How does a binder hold a surface where charged, polar and greasy groups sit side by side? That is the problem posed by this loop-rich site on the small subunit of a bacterial NAD(P)H nitrite reductase. Its glutamates and glutamines need hydrogen-bond partners if they lose their water, while its valines, prolines and aromatic rings suit nonpolar cover.

The target sequence: MSWTPVCAYAAIPPERGVCALVGDRQVALFRTYEGHVHALDNLDPFSGAYVLSRGIVGTRKGEPTVASPLHKQVFSLVSGTCLDEEAVQVPVYAVRVAGGRVEVSV

The starting binder, a nanobody: EVQLVESGGGLVQPGGSLTLSCAASGSISSIRNMAWYRQAPGKKRELVAGISRSGKIYYMDSVKGRFTISRDNAKNSVYLQMNSLRAEDTAVYYCAAIKSRKSPAGYWGQGTLVTVSS

Every structure and binding effect here is computed, and nothing is measured. Residues are numbered sequentially along each chain, without an antibody scheme. Each candidate is built on the working design, the best one so far.

Are S52->R and K99->T tolerated without loss of affinity? No, predicted affinity falls sharply. In the binder's CDR2 loop, S52 hydrogen-bonds to target E86, while K99 in CDR3 only grazes target Q89. Arginine complements glutamate's charge but may be too long here, though without a reliable pose the cause stays open.

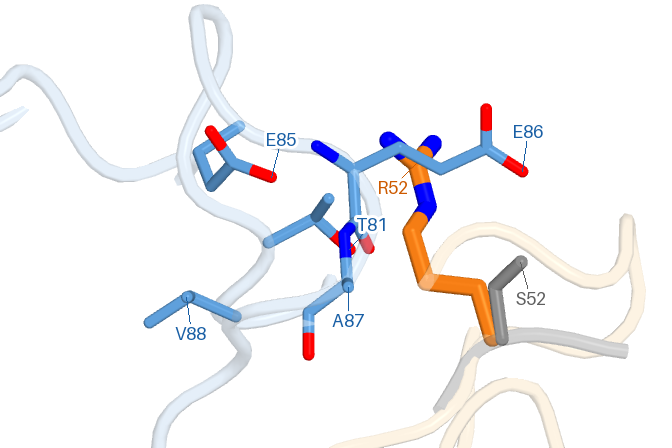
S52->R on the earlier pose near target E85, E86 and A87, with the old side chain gray, the new one orange and target residues blue. Throughout, dashed lines are the polar contacts of just the one model drawn; the description keeps to bonds found in a majority of the models.

Is Y58->A with I98->N an improvement or a regression? A predicted regression. In CDR2, Y58 rests against target F46, E85 and V88, and alanine keeps only E85. In CDR3, I98 covers target Q89, V90 and P91, and asparagine adds hydrogen bonds to Q89 and the backbone of S79 and V90. Those bonds apparently cannot repay the lost nonpolar contact.

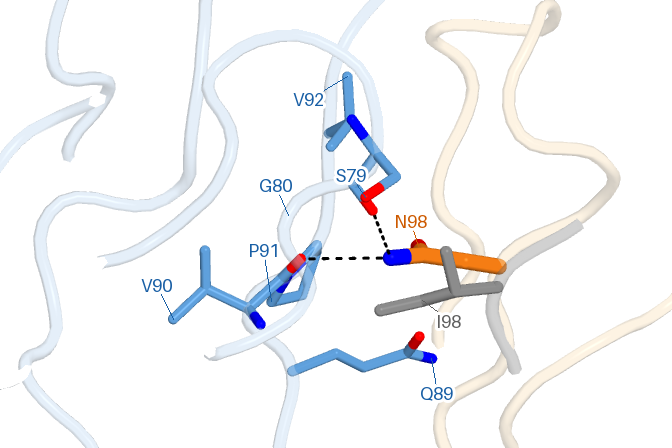
I98->N beside target S79, Q89, V90 and P91.

What should we expect from N33->K with P104->L? Binding is likely much impaired. N33 in CDR1 hydrogen-bonds to the backbone of target E86, and P104 in CDR3 lies against target S79 and V92. Longer side chains may fit poorly, but no dependable complex emerges to show it.

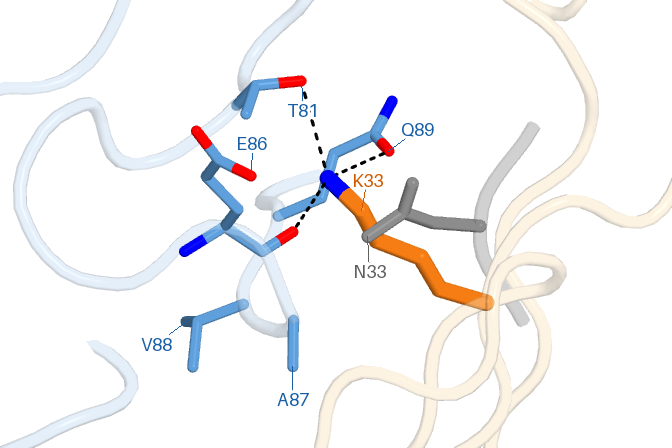
N33->K near target T81, E86 and Q89.

Could G50->D and K99->N cost the binder some grip? Yes, the modelled grip loosens greatly, leaving the pose uncertain. Binder G50 and K99 only brush target A87 and Q89, respectively. Aspartate may bring unwelcome bulk and charge toward an already acidic loop.

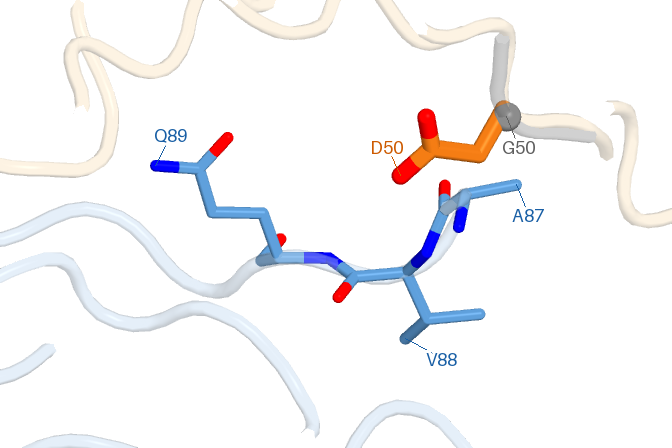
G50->D on the earlier pose, with target A87, V88 and Q89.

Does affinity survive N33->L and A105->F? No, a large loss is predicted, with no trustworthy pose. Leucine is bulkier than the asparagine it replaces beside target E86 and Q89, and phenylalanine puts a big ring where binder A105 just reaches target V92. Either could crowd the interface.

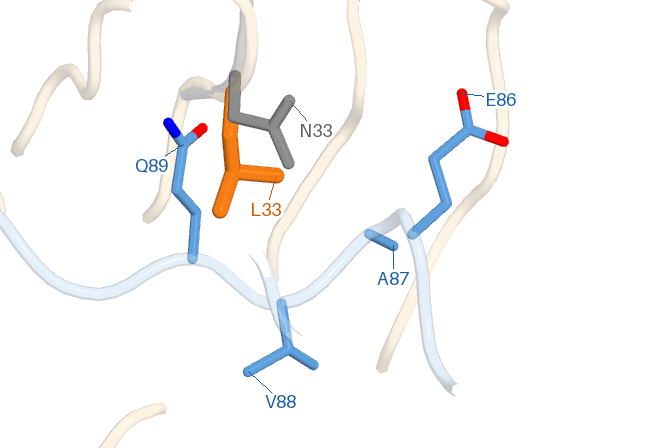
N33->L on the earlier pose, along target E86 to Q89.

Is G50->I with P104->W a step forward or back? A long step back in predicted binding. Both swaps add bulk, one near target A87 and the other where proline meets target S79 and V92. Crowding is plausible, although the binder cannot be placed reliably.

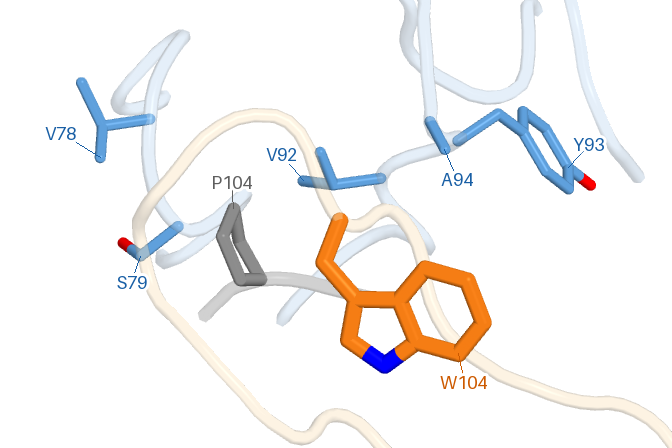
P104->W on the earlier pose, near target S79, V92 and Y93.

How should S52->Y with Y58->V compare with the working design? It is expected to bind far less well. The swaps remove the small hydroxyl-bearing partner of target E86 and the ring against target F46 and V88. What the replacements touch is unresolved.

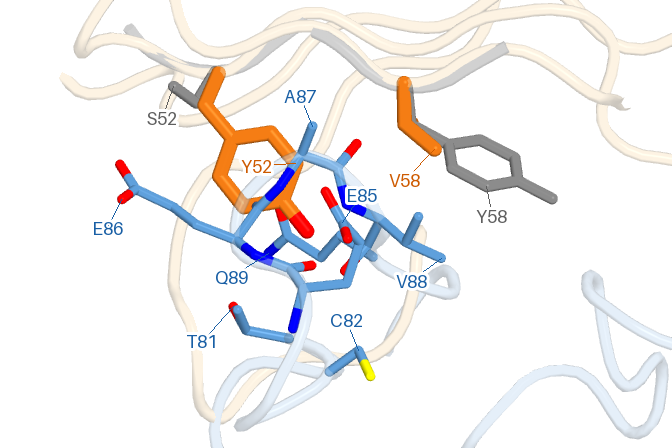
S52->Y and Y58->V on the earlier pose, with target E85, E86 and V88.

Might I51->W and I98->Q weaken the hold? Yes, the computed hold weakens, and the pose is doubtful. Binder I51 hardly meets target A87, so tryptophan may instead disturb the nanobody itself. Glutamine, meanwhile, puts a polar group where I98 covers target V90 and P91.

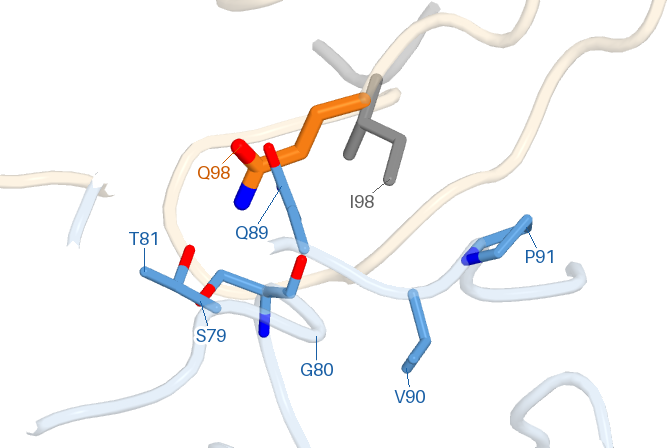
I98->Q on the earlier pose, near target Q89, V90 and P91.

Can the binder take Y58->A and I98->V at no cost? No, predicted affinity drops. Both swaps trim side chains that lie against the target's V88 to P91 stretch. Thinner packing is a reasonable guess, with no firm pose to check it against.

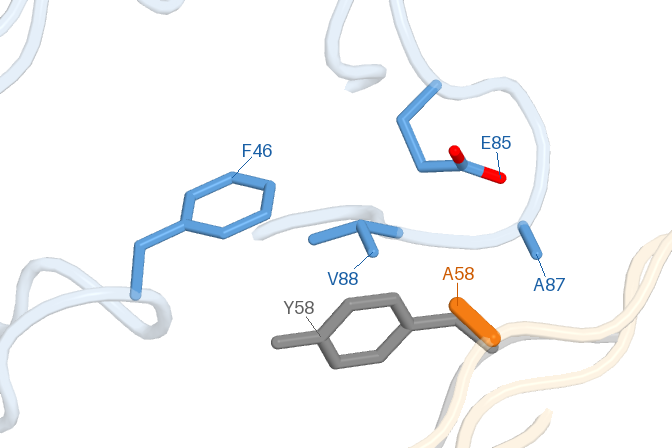
Y58->A beside target F46, E85 and V88.

Does N33->V with I98->L improve binding or set it back? It improves predicted binding, and this candidate becomes the working design. V33 gives up the hydrogen bond to target E86's backbone but nestles against A87 and Q89, while L98 keeps contact with target Q89 and P91. Binder R32 now bonds to that E86 backbone and touches target T81, and binder K99 gains a backbone hydrogen bond to target Q89. These gains seem to outweigh the losses, which include binder K56's salt bridge to target E86. Neither swap can be credited alone.

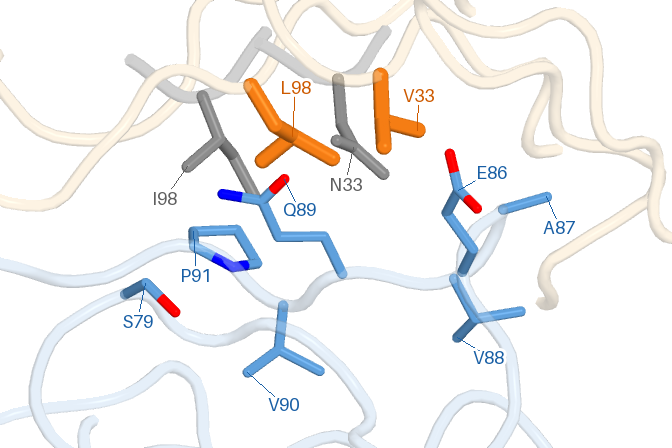
N33->V and I98->L along target E86 to P91.

What is the outlook for Y58->F with L98->R? Binding is predicted to suffer. R98 hydrogen-bonds to target T81, Q89 and the E86 backbone but leaves P91, and F58 loses target F46 as the pose shifts. Binder R32 loses its own contacts with target T81, Q89 and the E86 backbone, gaining a salt bridge to E86 instead. The new arginine may largely displace an existing network.

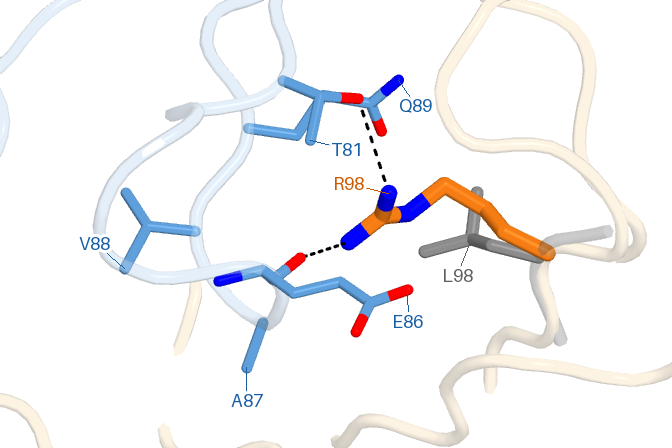
L98->R near target T81, E86 and Q89, with the old binder laid onto the new pose.

Could R32->D and S54->N loosen the grip? Yes, severely in the prediction, which settles on no clear pose. Binder R32 and S54 both hydrogen-bond to target E86. Aspartate lacks arginine's reach and donor groups, and it may repel that glutamate.

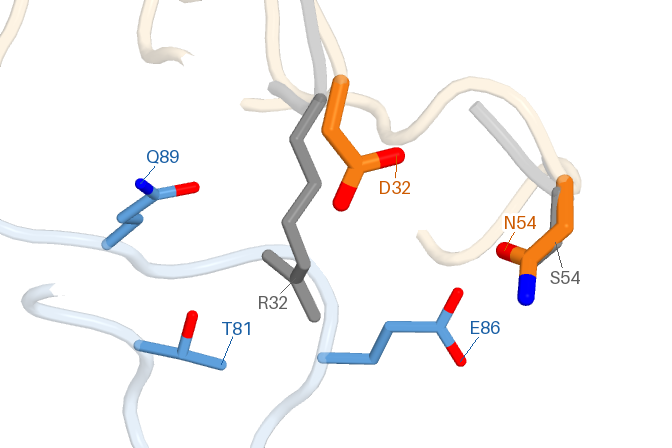
R32->D and S54->N on the earlier pose, with target T81, E86 and Q89.

Are I51->T and A105->M tolerated? No, expected affinity is far lower. Binder A105 now sits against target Y93, where methionine may not fit, and I51 only skims target A87. With the new pose uncertain, the contacts explain little.

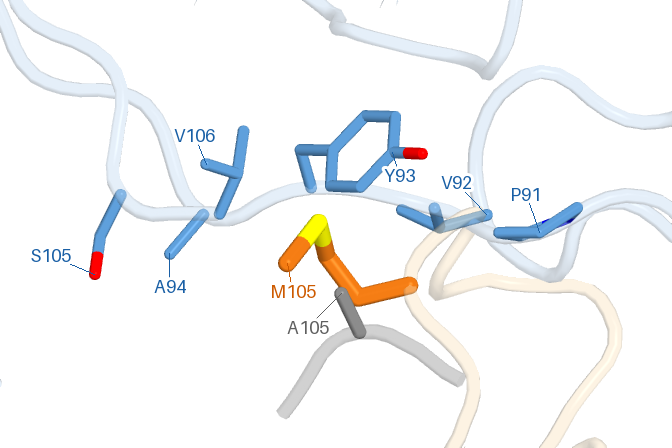
A105->M on the earlier pose, near target P91, V92 and Y93.

Is K99->Q with R101->L a gain or a loss? A large predicted loss, with the binder docked differently. Position 99 leaves target Q89 for P45 and G48, and L101 finds no lasting partner where R101 touches target V78. The new contacts appear to be a poor substitute.

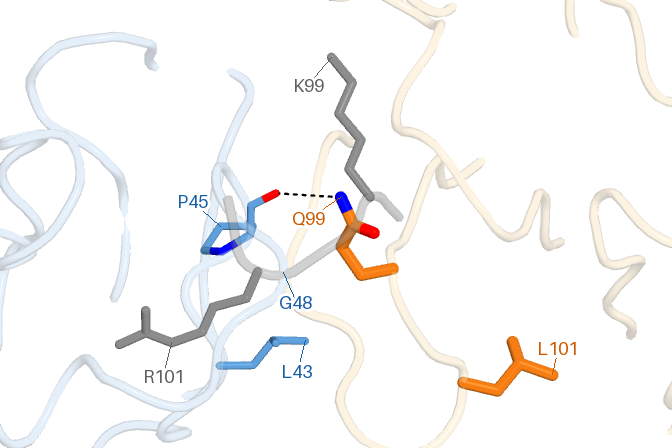
K99->Q and R101->L with target L43, P45 and G48, the old binder laid onto the new pose.

How is S52->Y with P104->S expected to fare? Predicted binding is much weaker, and the pose is unreliable. Binder P104 by now only brushes target V92, whereas S52 still hydrogen-bonds to target E86. Tyrosine may be too large to preserve that bond, and losing proline could also make CDR3 floppier.

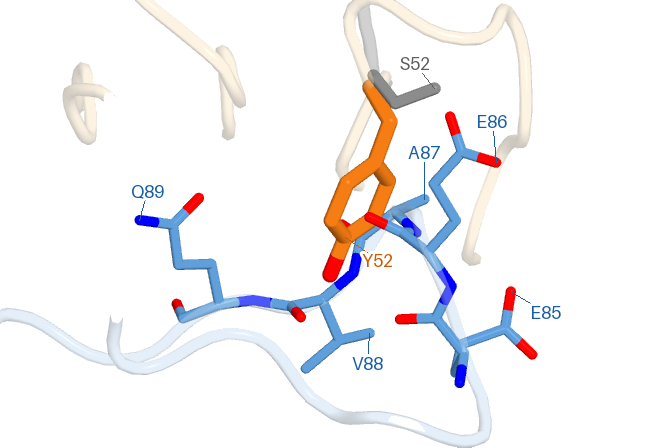
S52->Y on the earlier pose, along target E85 to Q89.

Might G50->N with I51->L cost some grip? Yes, the modelled grip is far looser, and no convincing pose appears. Both original residues make only glancing contact with target A87, so lost contacts do not explain this. The pair may help shape CDR2.

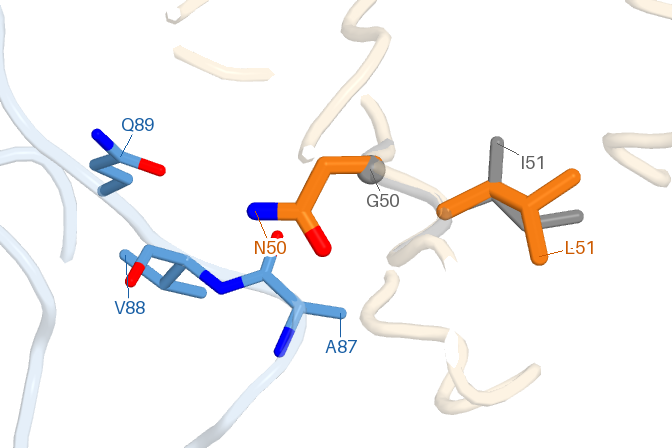
G50->N and I51->L on the earlier pose, with target A87, V88 and Q89.

Does affinity hold up under K56->N and A105->V? No, computed affinity drops steeply. Binder K56 lies against target E86, which the shorter, uncharged asparagine may not reach, and valine adds bulk where binder A105 meets target Y93. The pose is too uncertain to confirm either explanation.

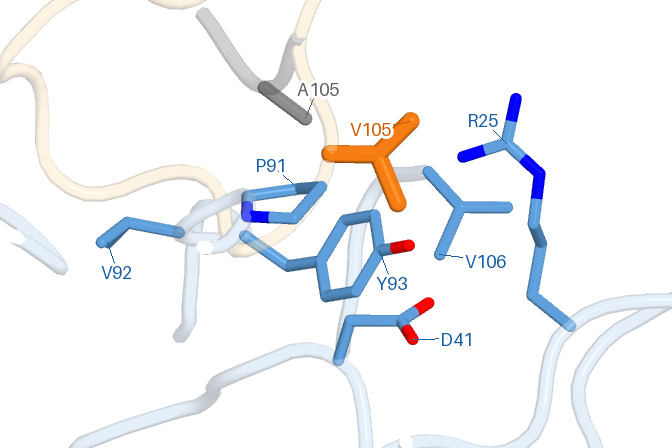
A105->V on the earlier pose, near target P91, V92 and Y93.

Is R32->P with G106->D an advance or a setback? A predicted setback, with a different pose. P32 keeps none of R32's contacts with target T81, E86 and Q89. Where binder G106 scarcely reaches target P91, D106 hydrogen-bonds to target Y50 but sits near the negative charge of target D41. Both the lost network and that repulsion could contribute.

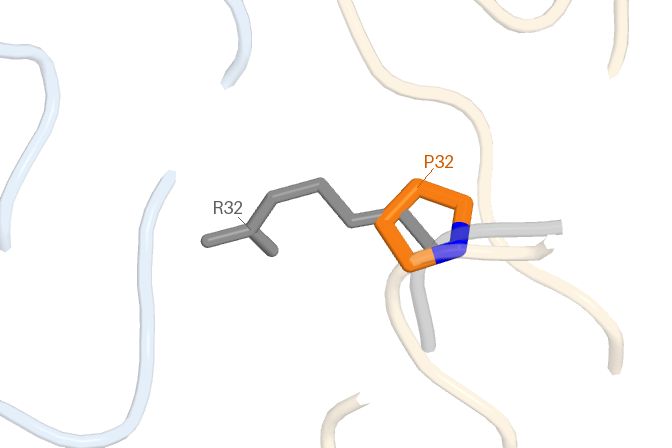
R32->P with the old binder laid onto the new pose and no target residue near enough to draw.

What is the forecast for Y58->F with L98->F? Predicted binding improves greatly, and both swaps join the working design. F58 keeps target F46 and V88 while letting go of E85, and F98 covers target Q89 and P91 as leucine did, perhaps more fully with its flat ring. Binder A105 gains a backbone-to-backbone hydrogen bond with target V92, and binder R45 gains a backbone hydrogen bond to target Y50. The earlier candidate with F58 and R98 differs only at position 98, so phenylalanine is clearly favored over arginine there, but F58's own contribution is unknown.

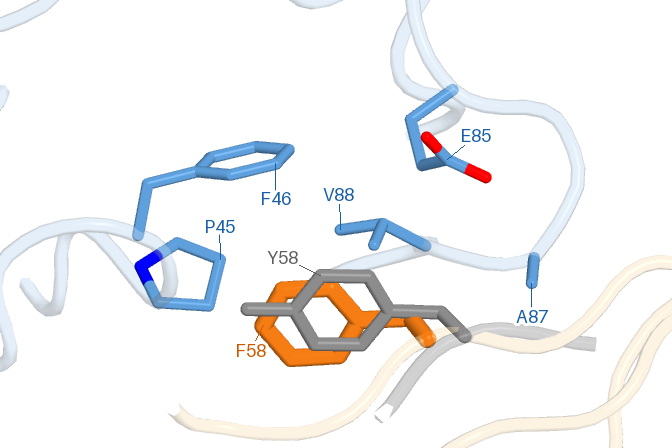
Y58->F beside target F46, E85 and V88.

This last candidate is the best overall, with far better predicted binding than the start and a confidently modelled interface. Its net changes are N33->V, Y58->F and I98->F.

The final sequence: EVQLVESGGGLVQPGGSLTLSCAASGSISSIRVMAWYRQAPGKKRELVAGISRSGKIFYMDSVKGRFTISRDNAKNSVYLQMNSLRAEDTAVYYCAAFKSRKSPAGYWGQGTLVTVSS

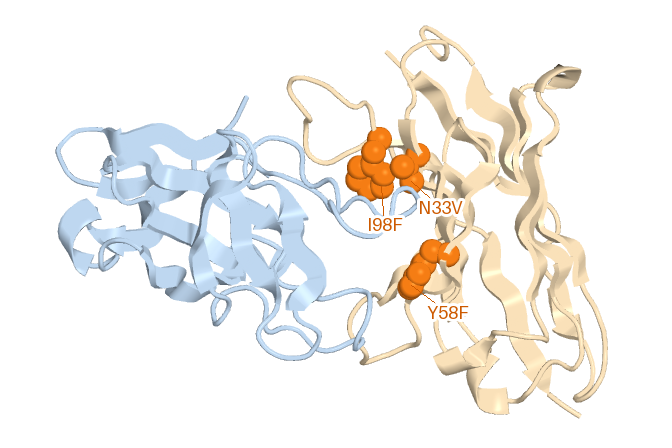
The final complex, with the target pale blue, the binder pale orange and the changed side chains V33, F58 and F98 as orange spheres.

So what does this target want? The predictions favor nonpolar cover held in place by polar contacts. The cover comes from an aromatic ring at binder position 58 against target F46 and V88, another at 98 over target Q89 and P91, and a compact valine at 33 beside target A87. Target E86 is the polar anchor, with binder S52 and S54 supplying hydrogen bonds, K56 a salt bridge and R32 a bond to its backbone. Binder K99 and A105 add backbone hydrogen bonds to target Q89 and V92.

The predictions disfavor candidates that shrink binder position 58, put a polar or charged side chain at 98, replace R32, or add bulk at G50, S52 or A105. Those that alter binder I51, K99 or P104 also fare poorly. Because the swaps come in pairs, these are patterns rather than verdicts on single residues. Position 98 offers the most useful caution: a candidate can gain hydrogen bonds there and still lose predicted affinity.